User: The target is UPF0758 protein ABC2615 from Shouchella clausii.

Target sequence: MTLLIRDVPQTERPRERFIREGAKALSNQEIVAILLRTGTKQSSALHVASTLLSQFPTLAMFSEAPLEEIQKVPGIGMAKAIELSAAIELGRRIQRETKLVRPVISSPEDAAELVSEDMRGLQQEHFVALYLNTKNHVIKQKTLFIGSLNASIVHPREVFKEALQSSSASVICLHNHPSGDPSPSPEDISVTKRLRQAGAILGIELLDHIIVGDGCFISLKERGFFATIS

Starting nanobody, numbered sequentially along the chain: EVQLVESGGGLVQPGGSLRLSCAASGFTYNILSIGWFRQAPGQEREFVAAIRLRRGTTDYSDSAEGRFTISRDNAKNTVYLQMNSLKPEDTGVYFCARGTLGGRYGTWSVWGQGTQVTVSS

In silico complex, binder last:
Amino acid sequence: MTLLIRDVPQTERPRERFIREGAKALSNQEIVAILLRTGTKQSSALHVASTLLSQFPTLAMFSEAPLEEIQKVPGIGMAKAIELSAAIELGRRIQRETKLVRPVISSPEDAAELVSEDMRGLQQEHFVALYLNTKNHVIKQKTLFIGSLNASIVHPREVFKEALQSSSASVICLHNHPSGDPSPSPEDISVTKRLRQAGAILGIELLDHIIVGDGCFISLKERGFFATIS
Amino acid sequence: EVQLVESGGGLVQPGGSLRLSCAASGFTYNILSIGWFRQAPGQEREFVAAIRLRRGTTDYSDSAEGRFTISRDNAKNTVYLQMNSLKPEDTGVYFCARGTLGGRYGTWSVWGQGTQVTVSS
Repeated sequence: MTLLIRDVPQTERPRERFIREGAKALSNQEIVAILLRTGTKQSSALHVASTLLSQFPTLAMFSEAPLEEIQKVPGIGMAKAIELSAAIELGRRIQRETKLVRPVISSPEDAAELVSEDMRGLQQEHFVALYLNTKNHVIKQKTLFIGSLNASIVHPREVFKEALQSSSASVICLHNHPSGDPSPSPEDISVTKRLRQAGAILGIELLDHIIVGDGCFISLKERGFFATIS
Repeated sequence: EVQLVESGGGLVQPGGSLRLSCAASGFTYNILSIGWFRQAPGQEREFVAAIRLRRGTTDYSDSAEGRFTISRDNAKNTVYLQMNSLKPEDTGVYFCARGTLGGRYGTWSVWGQGTQVTVSS
């Protein structure tokens, strides 16, 4: 016996569950059922979605299905097949745009660009660490501290704990100045020296400390605050 | 204090060309992006073009693409907007600004005073 969506208790209807619990709570069948909108006289949209997904061993194979294959499922005509294929294509384009999944940092500008828009308008200083692998790919970004920075608040333990847990080769630190002026304070320089010393001991180099202003930045390494080895 | 100063505006006939300059002075830090915007009387400020200063990557509005070229001269700390095939609808005050990203979707601040461009026969 085929179950129609209107016969399903209201708490189990896909669109109503989406509103109440969000998209992440829904099954693949429920998501597809929402895209299909309606079923047939004999089958609910949820049943049609289940039948469709059963034709493909994996979502990857479903995502590659041509319109003709999708239409073979009873209840899916040209219009619905196009809607499903369009949704899949939109998802691919979104993933492709975000598939700069691990940004590569080859300059201070790369690091500053990565965080600058997120830091715009923040009312307090946010201290952020980028954790890098041996190829300078960003494997993790984490906000470690919020508030006026000083050496007692920005503790090397917290910065390098995350680096050890993620098996990082190196770290770049950044923070914003709410004023928009990226000029370093004496505390910024002091924190940087402490973090460099800790990184040297741990074998996880602090590559730079970047201060982000409004559309601008300063690299403490470029400004000579990272001592050179004679 | 960092300032952006526009120049190169003027009166030109349709089909003509102008080169606008945005000179940045007082650098004590790195600027991420410079963009050009324009404003016709009674209209909202409109994005024209942007450039990421260290990478050189550019972005253009639909109306600018193919006719305008944004470029930089690091030796002079100046960004240029070469405007060709000018049309009456290009008339307005042109402003440069600095931003967080090199495209129309960035956040823009620290605006120049503007330079007038008038395209009329």

Advisor: All the structures and binding changes discussed here are computational predictions, with no laboratory measurement behind them.

User: What does T100H, in the binder's CDR3, do?

Advisor: It is predicted to be neutral. Thr100 rests against target Ser116 and hydrogen-bonds to Glu117. Histidine gives up that bond but forms others with the target's Ser116, Asp214 and Gly215. The wider reach brings no net gain, so the starting design stays.

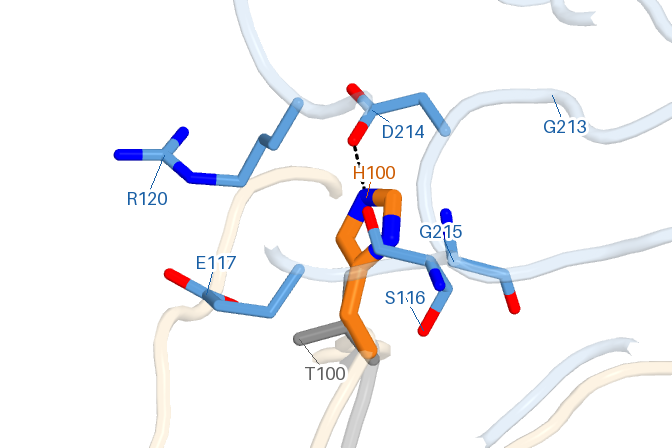
T100H near target Ser116, Glu117, Asp214 and Gly215, with the old side chain gray, the new one orange and target residues blue. Only one of the repeated predictions is pictured each time, with dashes for its possible hydrogen bonds; the text goes by what most predictions agree on, which may be fewer bonds.

User: And W108Y, in the same loop?

Advisor: This is also computed to be neutral, and it is not kept. Neither aromatic side chain has a lasting contact with the target, and the contacts that appear elsewhere make little difference.

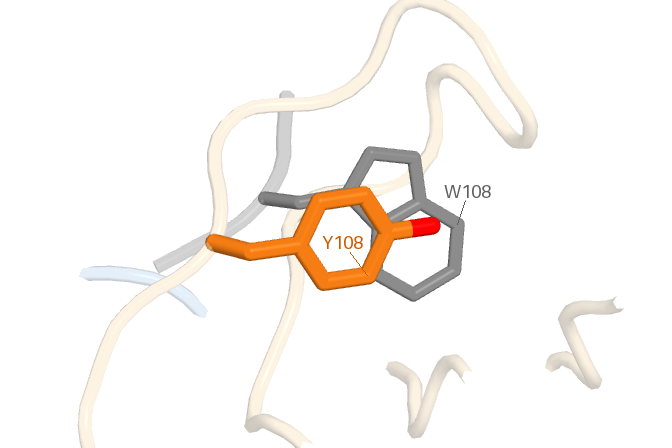
W108Y, with no target residue near enough to draw.

User: What about L32N in CDR1 with R55Y in CDR2?

Advisor: The predicted effect is strongly negative. Binder Leu32 packs against target Gly215 and Phe217, while binder Arg55 forms salt bridges with target Asp110 and Glu113. The variant removes both a hydrophobic side chain and a positive charge, and it cannot be placed reliably on the target. Either mutation could be responsible.

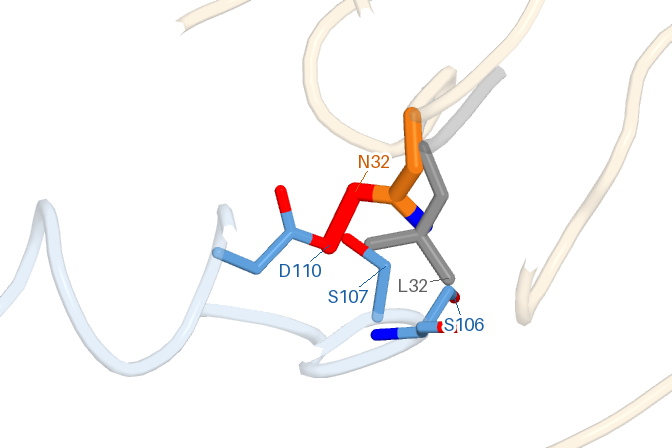
L32N, with the old binder overlaid on the new pose and target Ser106, Ser107 and Asp110 drawn.

User: How do R55K, L101F and G102R fare together?

Advisor: They are predicted to be highly beneficial, and this variant becomes the best design so far. Lys55 keeps the salt bridge to target Asp110 but not the one to Glu113. In CDR3, Leu101 only grazes target Glu113, and Phe101 has no stable contact in this model. Arg102 brushes target Glu117, where glycine has no steady partner. These contacts do not explain so large a gain, and no single mutation can be credited.

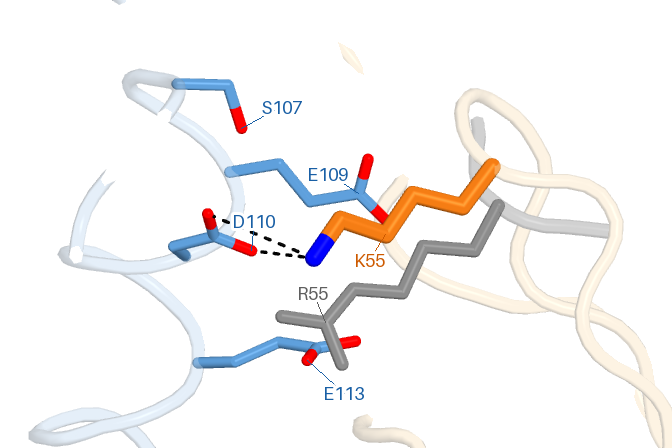
R55K beside target Glu109, Asp110 and Glu113.

User: With those carried forward, what do L32S and K55N do?

Advisor: That pair is computed to be very unfavorable. Small polar side chains replace the leucine lying against target Phe217 and the lysine paired with target Asp110. No dependable binding arrangement emerges, so the new contacts cannot be read.

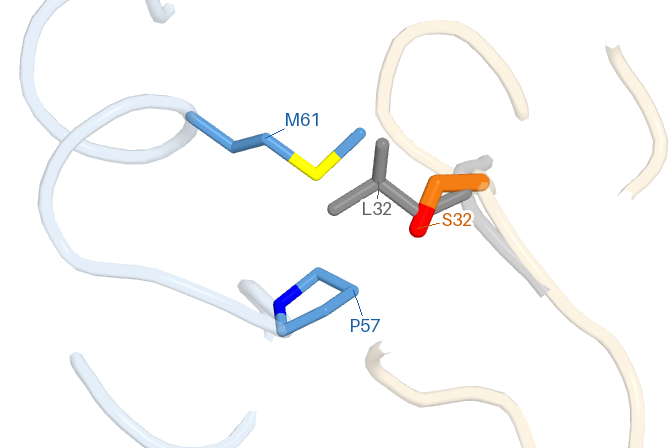
L32S, with the old binder overlaid on the new pose and target Pro57 and Met61 drawn.

User: What happens with L32N alone?

Advisor: It is predicted to be strongly deleterious. Even with binder Lys55 intact, the nanobody's placement becomes uncertain. Leu32 combines a main-chain hydrogen bond to target Gly215 with packing on Gly215 and Phe217. Asparagine is similar in size but polar, which suggests that this position needs a hydrophobic side chain.

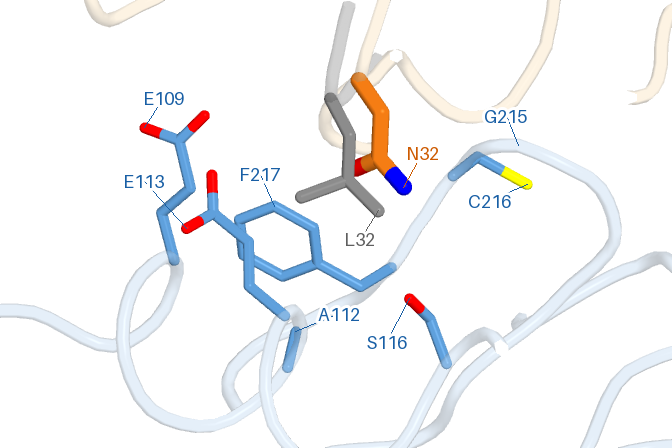
L32N among target Ala112, Glu113, Gly215 and Phe217.

User: And S33K, next door?

Advisor: The predicted effect is negligible, so Ser33 stays. Neither serine nor lysine engages the target steadily. Elsewhere, binder Arg52 gains a salt bridge to target Glu109, while binder Leu32 loses its packing on target Gly215 and Phe217. Such gains and losses may offset each other.

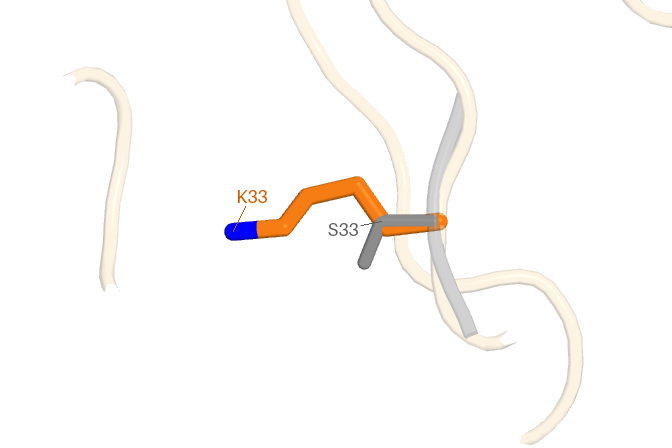
S33K, with the old binder overlaid on the new pose and no target residue close enough to show.

User: What comes of R98Y, F101R and T107K, all in CDR3?

Advisor: Their predicted effect is negative. Arg98 hydrogen-bonds to the backbone of target Asp214 and touches Cys216, whereas tyrosine just leans on target Gly215. Arg101 hardly reaches target Glu113. Lys107 stays against the target's Glu117 and Arg120, hydrogen-bonding through its own backbone. Losing the Arg98 bond or putting lysine near a positive target residue could be costly, but the variant does not separate these.

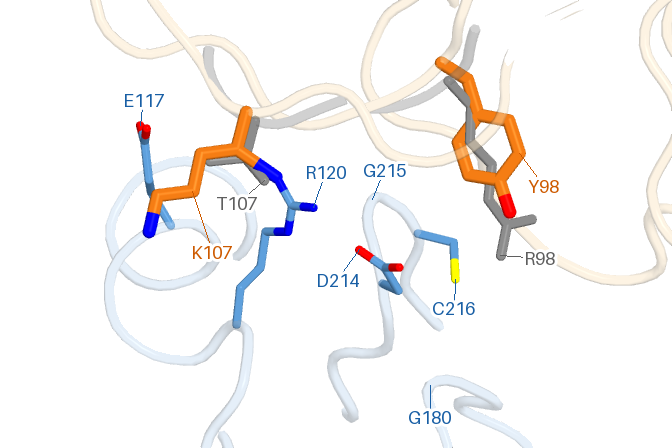
T107K and R98Y with target Glu117, Arg120, Asp214 and Gly215.

User: How about L53I and R54S in CDR2, plus T107V?

Advisor: The combination is computed to be unfavorable. Binder position 53 has little contact either way. Ser54 still touches target Glu109 but lacks arginine's salt bridge to Glu222, and Val107 trades a hydrogen bond to target Glu117 for packing. Either lost polar interaction might matter.

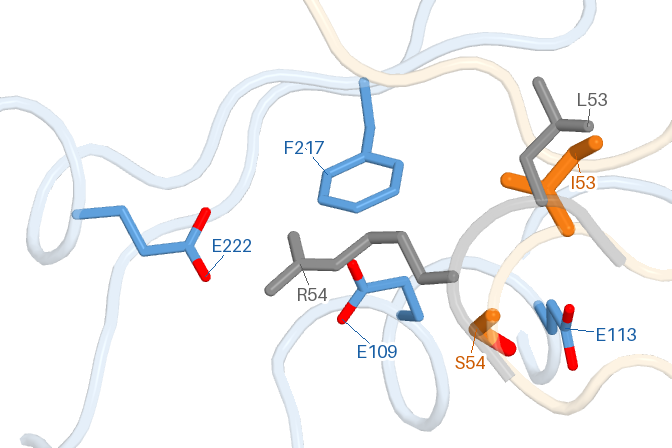
R54S and L53I near target Glu109, Phe217 and Glu222.

User: What does T107V do by itself?

Advisor: It is predicted to be neutral, leaving the best design so far unchanged. Valine has much the same shape as threonine and sits against target Glu117 and Arg120, so the hydroxyl's hydrogen bond appears dispensable. That points to the CDR2 mutations in the previous variant, plausibly the loss of the Arg54 salt bridge.

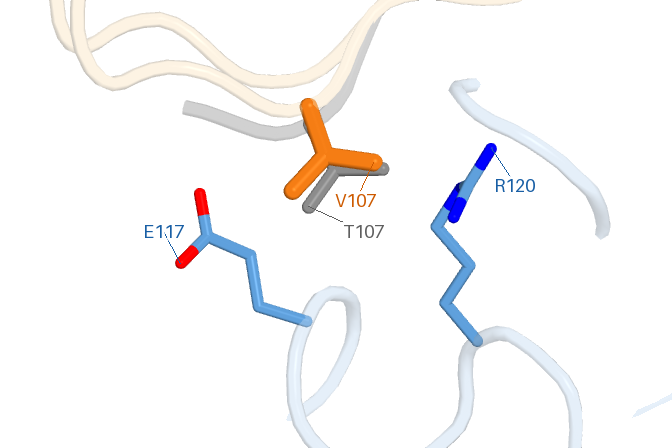
T107V beside target Glu117 and Arg120.

User: And L32I together with T107V?

Advisor: The predicted effect is strongly positive, and both mutations enter the best design so far. Ile32 retains leucine's main-chain bond to target Gly215 and its packing on Gly215 and Phe217, and adds Cys216. Val107 rests on target Arg120. Binder Asn30 also gains a hydrogen bond to the backbone of target Phe217, and binder Arg52 a salt bridge to target Glu109.

Since T107V alone is neutral, L32I probably drives the gain, though the two may cooperate. Isoleucine branches close to the backbone and favors an extended chain, which may suit pairing with the target strand that carries Cys216 and Phe217.

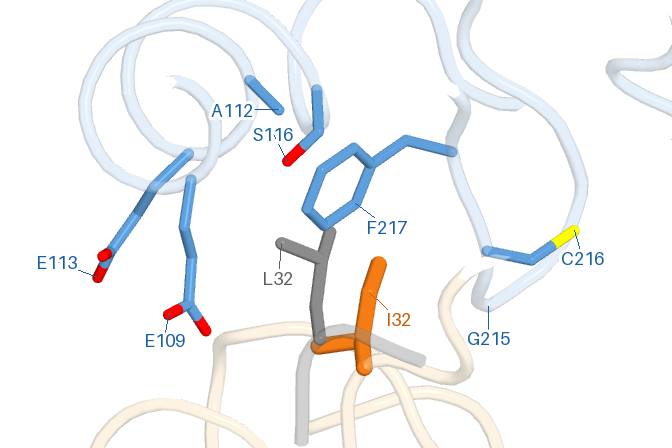
L32I with target Gly215, Cys216 and Phe217.

User: From there, what does Y29G do in CDR1?

Advisor: It is predicted to be deleterious, though with some doubt. Tyr29 covers a largely nonpolar patch formed by target Pro182, Cys216 and Ile218. Glycine only skims that surface, and its flexibility may also loosen the loop.

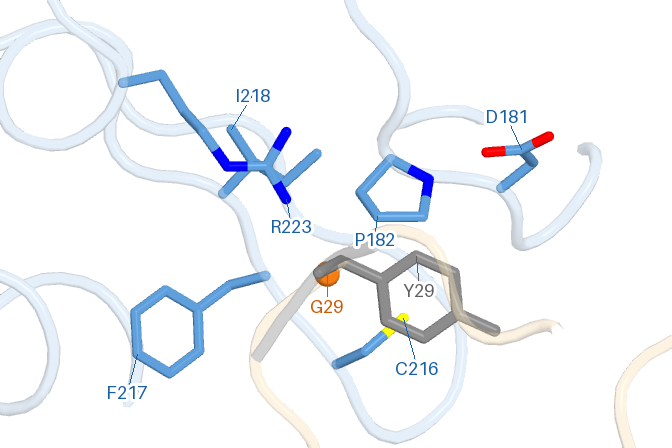
Y29G near target Pro182, Cys216 and Ile218.

User: What about N30F, T100Y and F101W?

Advisor: Together they are computed to be highly unfavorable. Phe30 keeps the main-chain pairing with target Phe217 but loses asparagine's additional bond to that backbone. Tyr100 gains bonds to the backbone of target Gly213 and Gly215, where threonine makes little contact. In the best design so far, Phe101 now lies along the target helix at Glu109, Ala112, Glu113 and Ser116, while tryptophan merely grazes Glu113. The larger rings may fit poorly, but their separate effects are unknown.

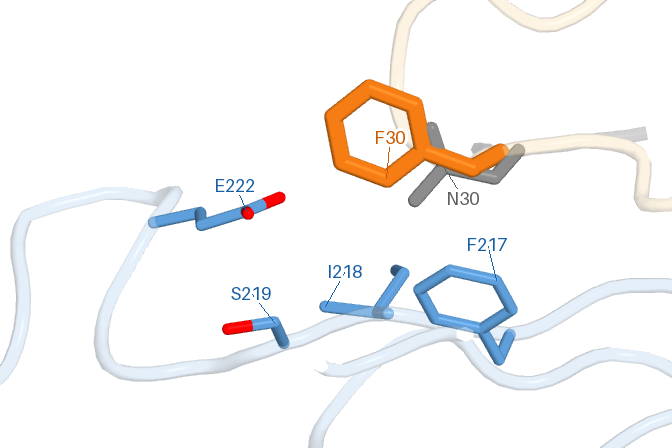
N30F beside target Phe217 and Glu222.

User: And N30V with T100Q?

Advisor: This variant is predicted to be neutral and is not adopted. Val30 preserves the main-chain bond and packing with target Phe217, and Gln100 adds hydrogen bonds to target Asp214 and Gly215. Asparagine's additional bond is lost here too, so it is either dispensable or compensated for.

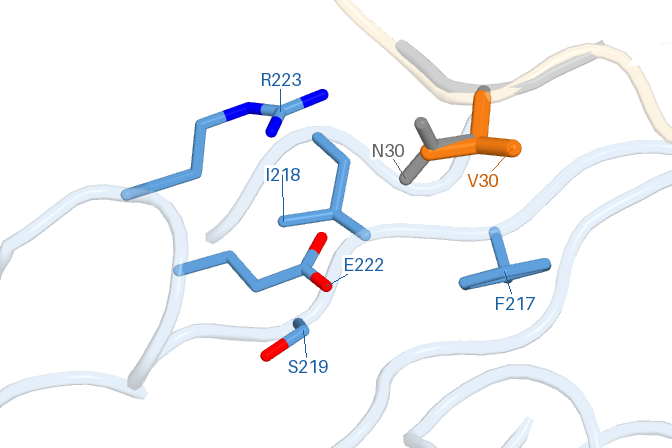
N30V with target Phe217, Ile218 and Glu222.

User: How do T28W and Y29V do?

Advisor: The predicted effect is negative. Trp28 keeps threonine's backbone hydrogen bond to target Arg223, and Val29 touches target Pro182, Cys216 and Ile218 just as tyrosine does. The partners are unchanged, so they do not explain the decline. Valine may cover the patch less fully, or tryptophan may be too bulky.

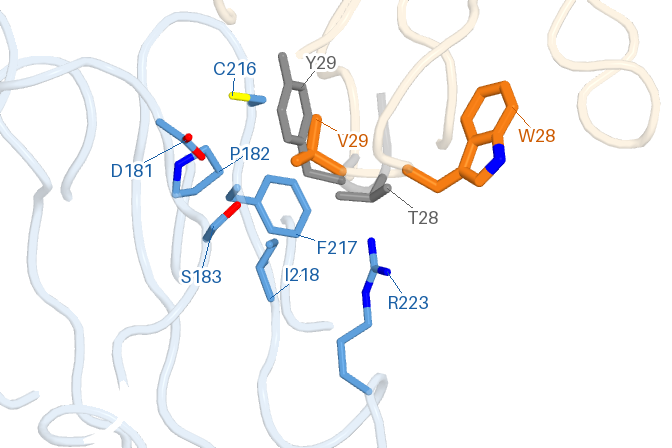
Y29V and T28W near target Pro182, Ile218 and Arg223.

User: What does G103L do in CDR3?

Advisor: It is computed to be slightly favorable and joins the best design so far. Neither glycine nor leucine has a persistent target contact, and binder Lys55 loses a salt bridge to target Glu113 that is present in the preceding best design. The contacts offer no reason for the gain, although leucine might restrict the loop's motion.

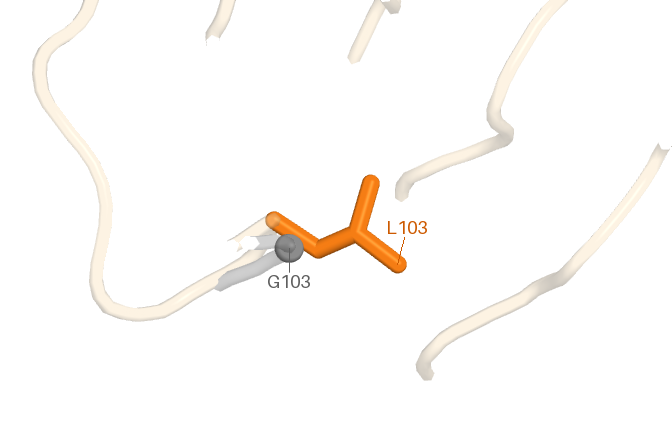
G103L, with no target residue within drawing range.

User: What about T28G, R54N and V107Y?

Advisor: These are predicted to be deleterious as a group. Gly28 retains the backbone bond to target Arg223. Tyr107 stays on target Arg120 and adds a bond to the backbone of Glu21. Asn54 hydrogen-bonds to target Glu109 but gives up arginine's packing on Phe217 and salt bridge to Glu222. As in the variant containing R54S, that lost bridge is a plausible but unproven cause.

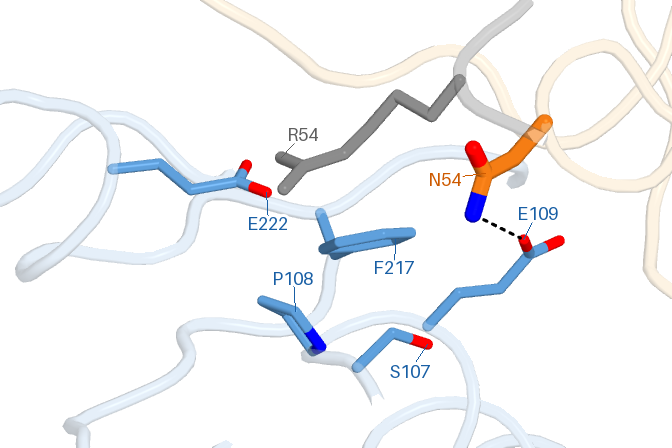
R54N among target Glu109, Phe217 and Glu222.

User: And N30W, R52H and R54K?

Advisor: The predicted effect is large and negative. Arg52 forms salt bridges with target Glu109 and Glu113, whereas the shorter, mostly uncharged histidine only packs and hydrogen-bonds with Glu109. Lys54 keeps the bridge to target Glu222 but leaves Phe217. Trp30 maintains the main-chain pairing with target Phe217, loses asparagine's additional bond and gains one to Glu222. Weaker charge pairing and bulk at binder position 30 could both contribute.

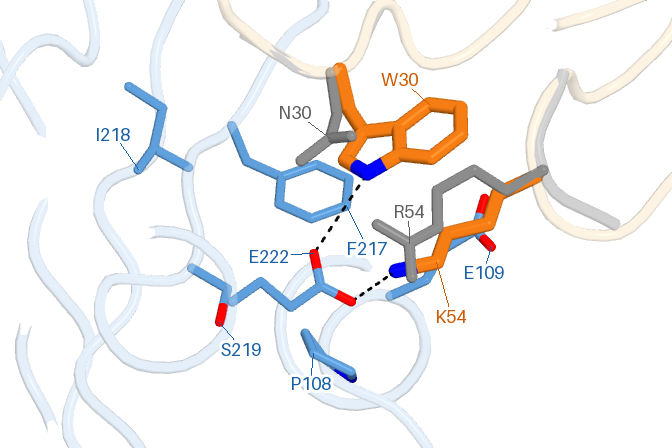
N30W and R54K with target Glu109, Phe217 and Glu222.

User: Which design is best overall?

Advisor: It is the one carrying L32I, R55K, L101F, G102R, G103L and T107V. Its predicted binding is far more favorable than that of the starting design, and its interface is modelled with confidence.

Final sequence: EVQLVESGGGLVQPGGSLRLSCAASGFTYNIISIGWFRQAPGQEREFVAAIRLRKGTTDYSDSAEGRFTISRDNAKNTVYLQMNSLKPEDTGVYFCARGTFRLRYGVWSVWGQGTQVTVSS

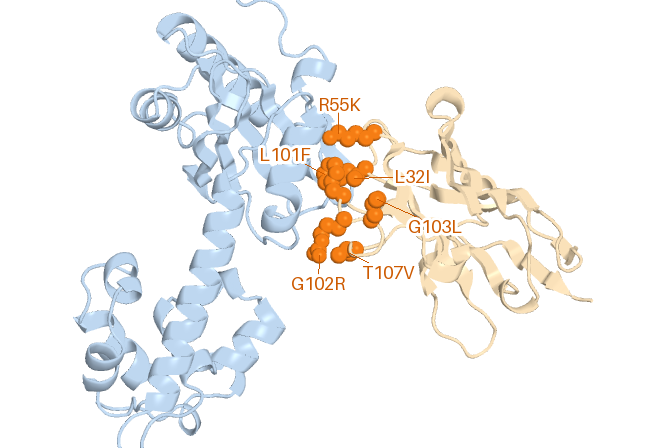
The whole final complex, with the target pale blue, the binder pale orange and side chains that differ from the start as orange spheres.

User: What does this target want from a binder?

Advisor: The predictions favor a CDR1 whose backbone, at positions 30 and 32, pairs with target Phe217 and Gly215. Binder position 32 gives the clearest lesson: it wants a hydrophobic side chain, with isoleucine apparently ahead of leucine, and every variant with a polar residue there fares far worse. Tyrosine is preferred at binder position 29, over the patch around target Pro182 and Ile218. Binder position 30 accepts asparagine or valine, while large aromatics there appear only in strongly unfavorable combinations.

In CDR2, the predictions favor long, positive side chains facing the target's acidic residues: Arg52 toward Glu109 and Glu113, Arg54 toward Glu222, and Lys55 toward Asp110. Removing these charges is best avoided, although that evidence comes from combined mutations.

In CDR3, the favored design has Arg98 bonded to the backbone of target Asp214 and Phe101 lying on the target helix, and variants replacing them do worse, again alongside other mutations. Binder position 100 tolerates several polar residues and position 107 takes threonine or valine, but extra hydrogen bonds at these sites bring no evident gain in predicted binding.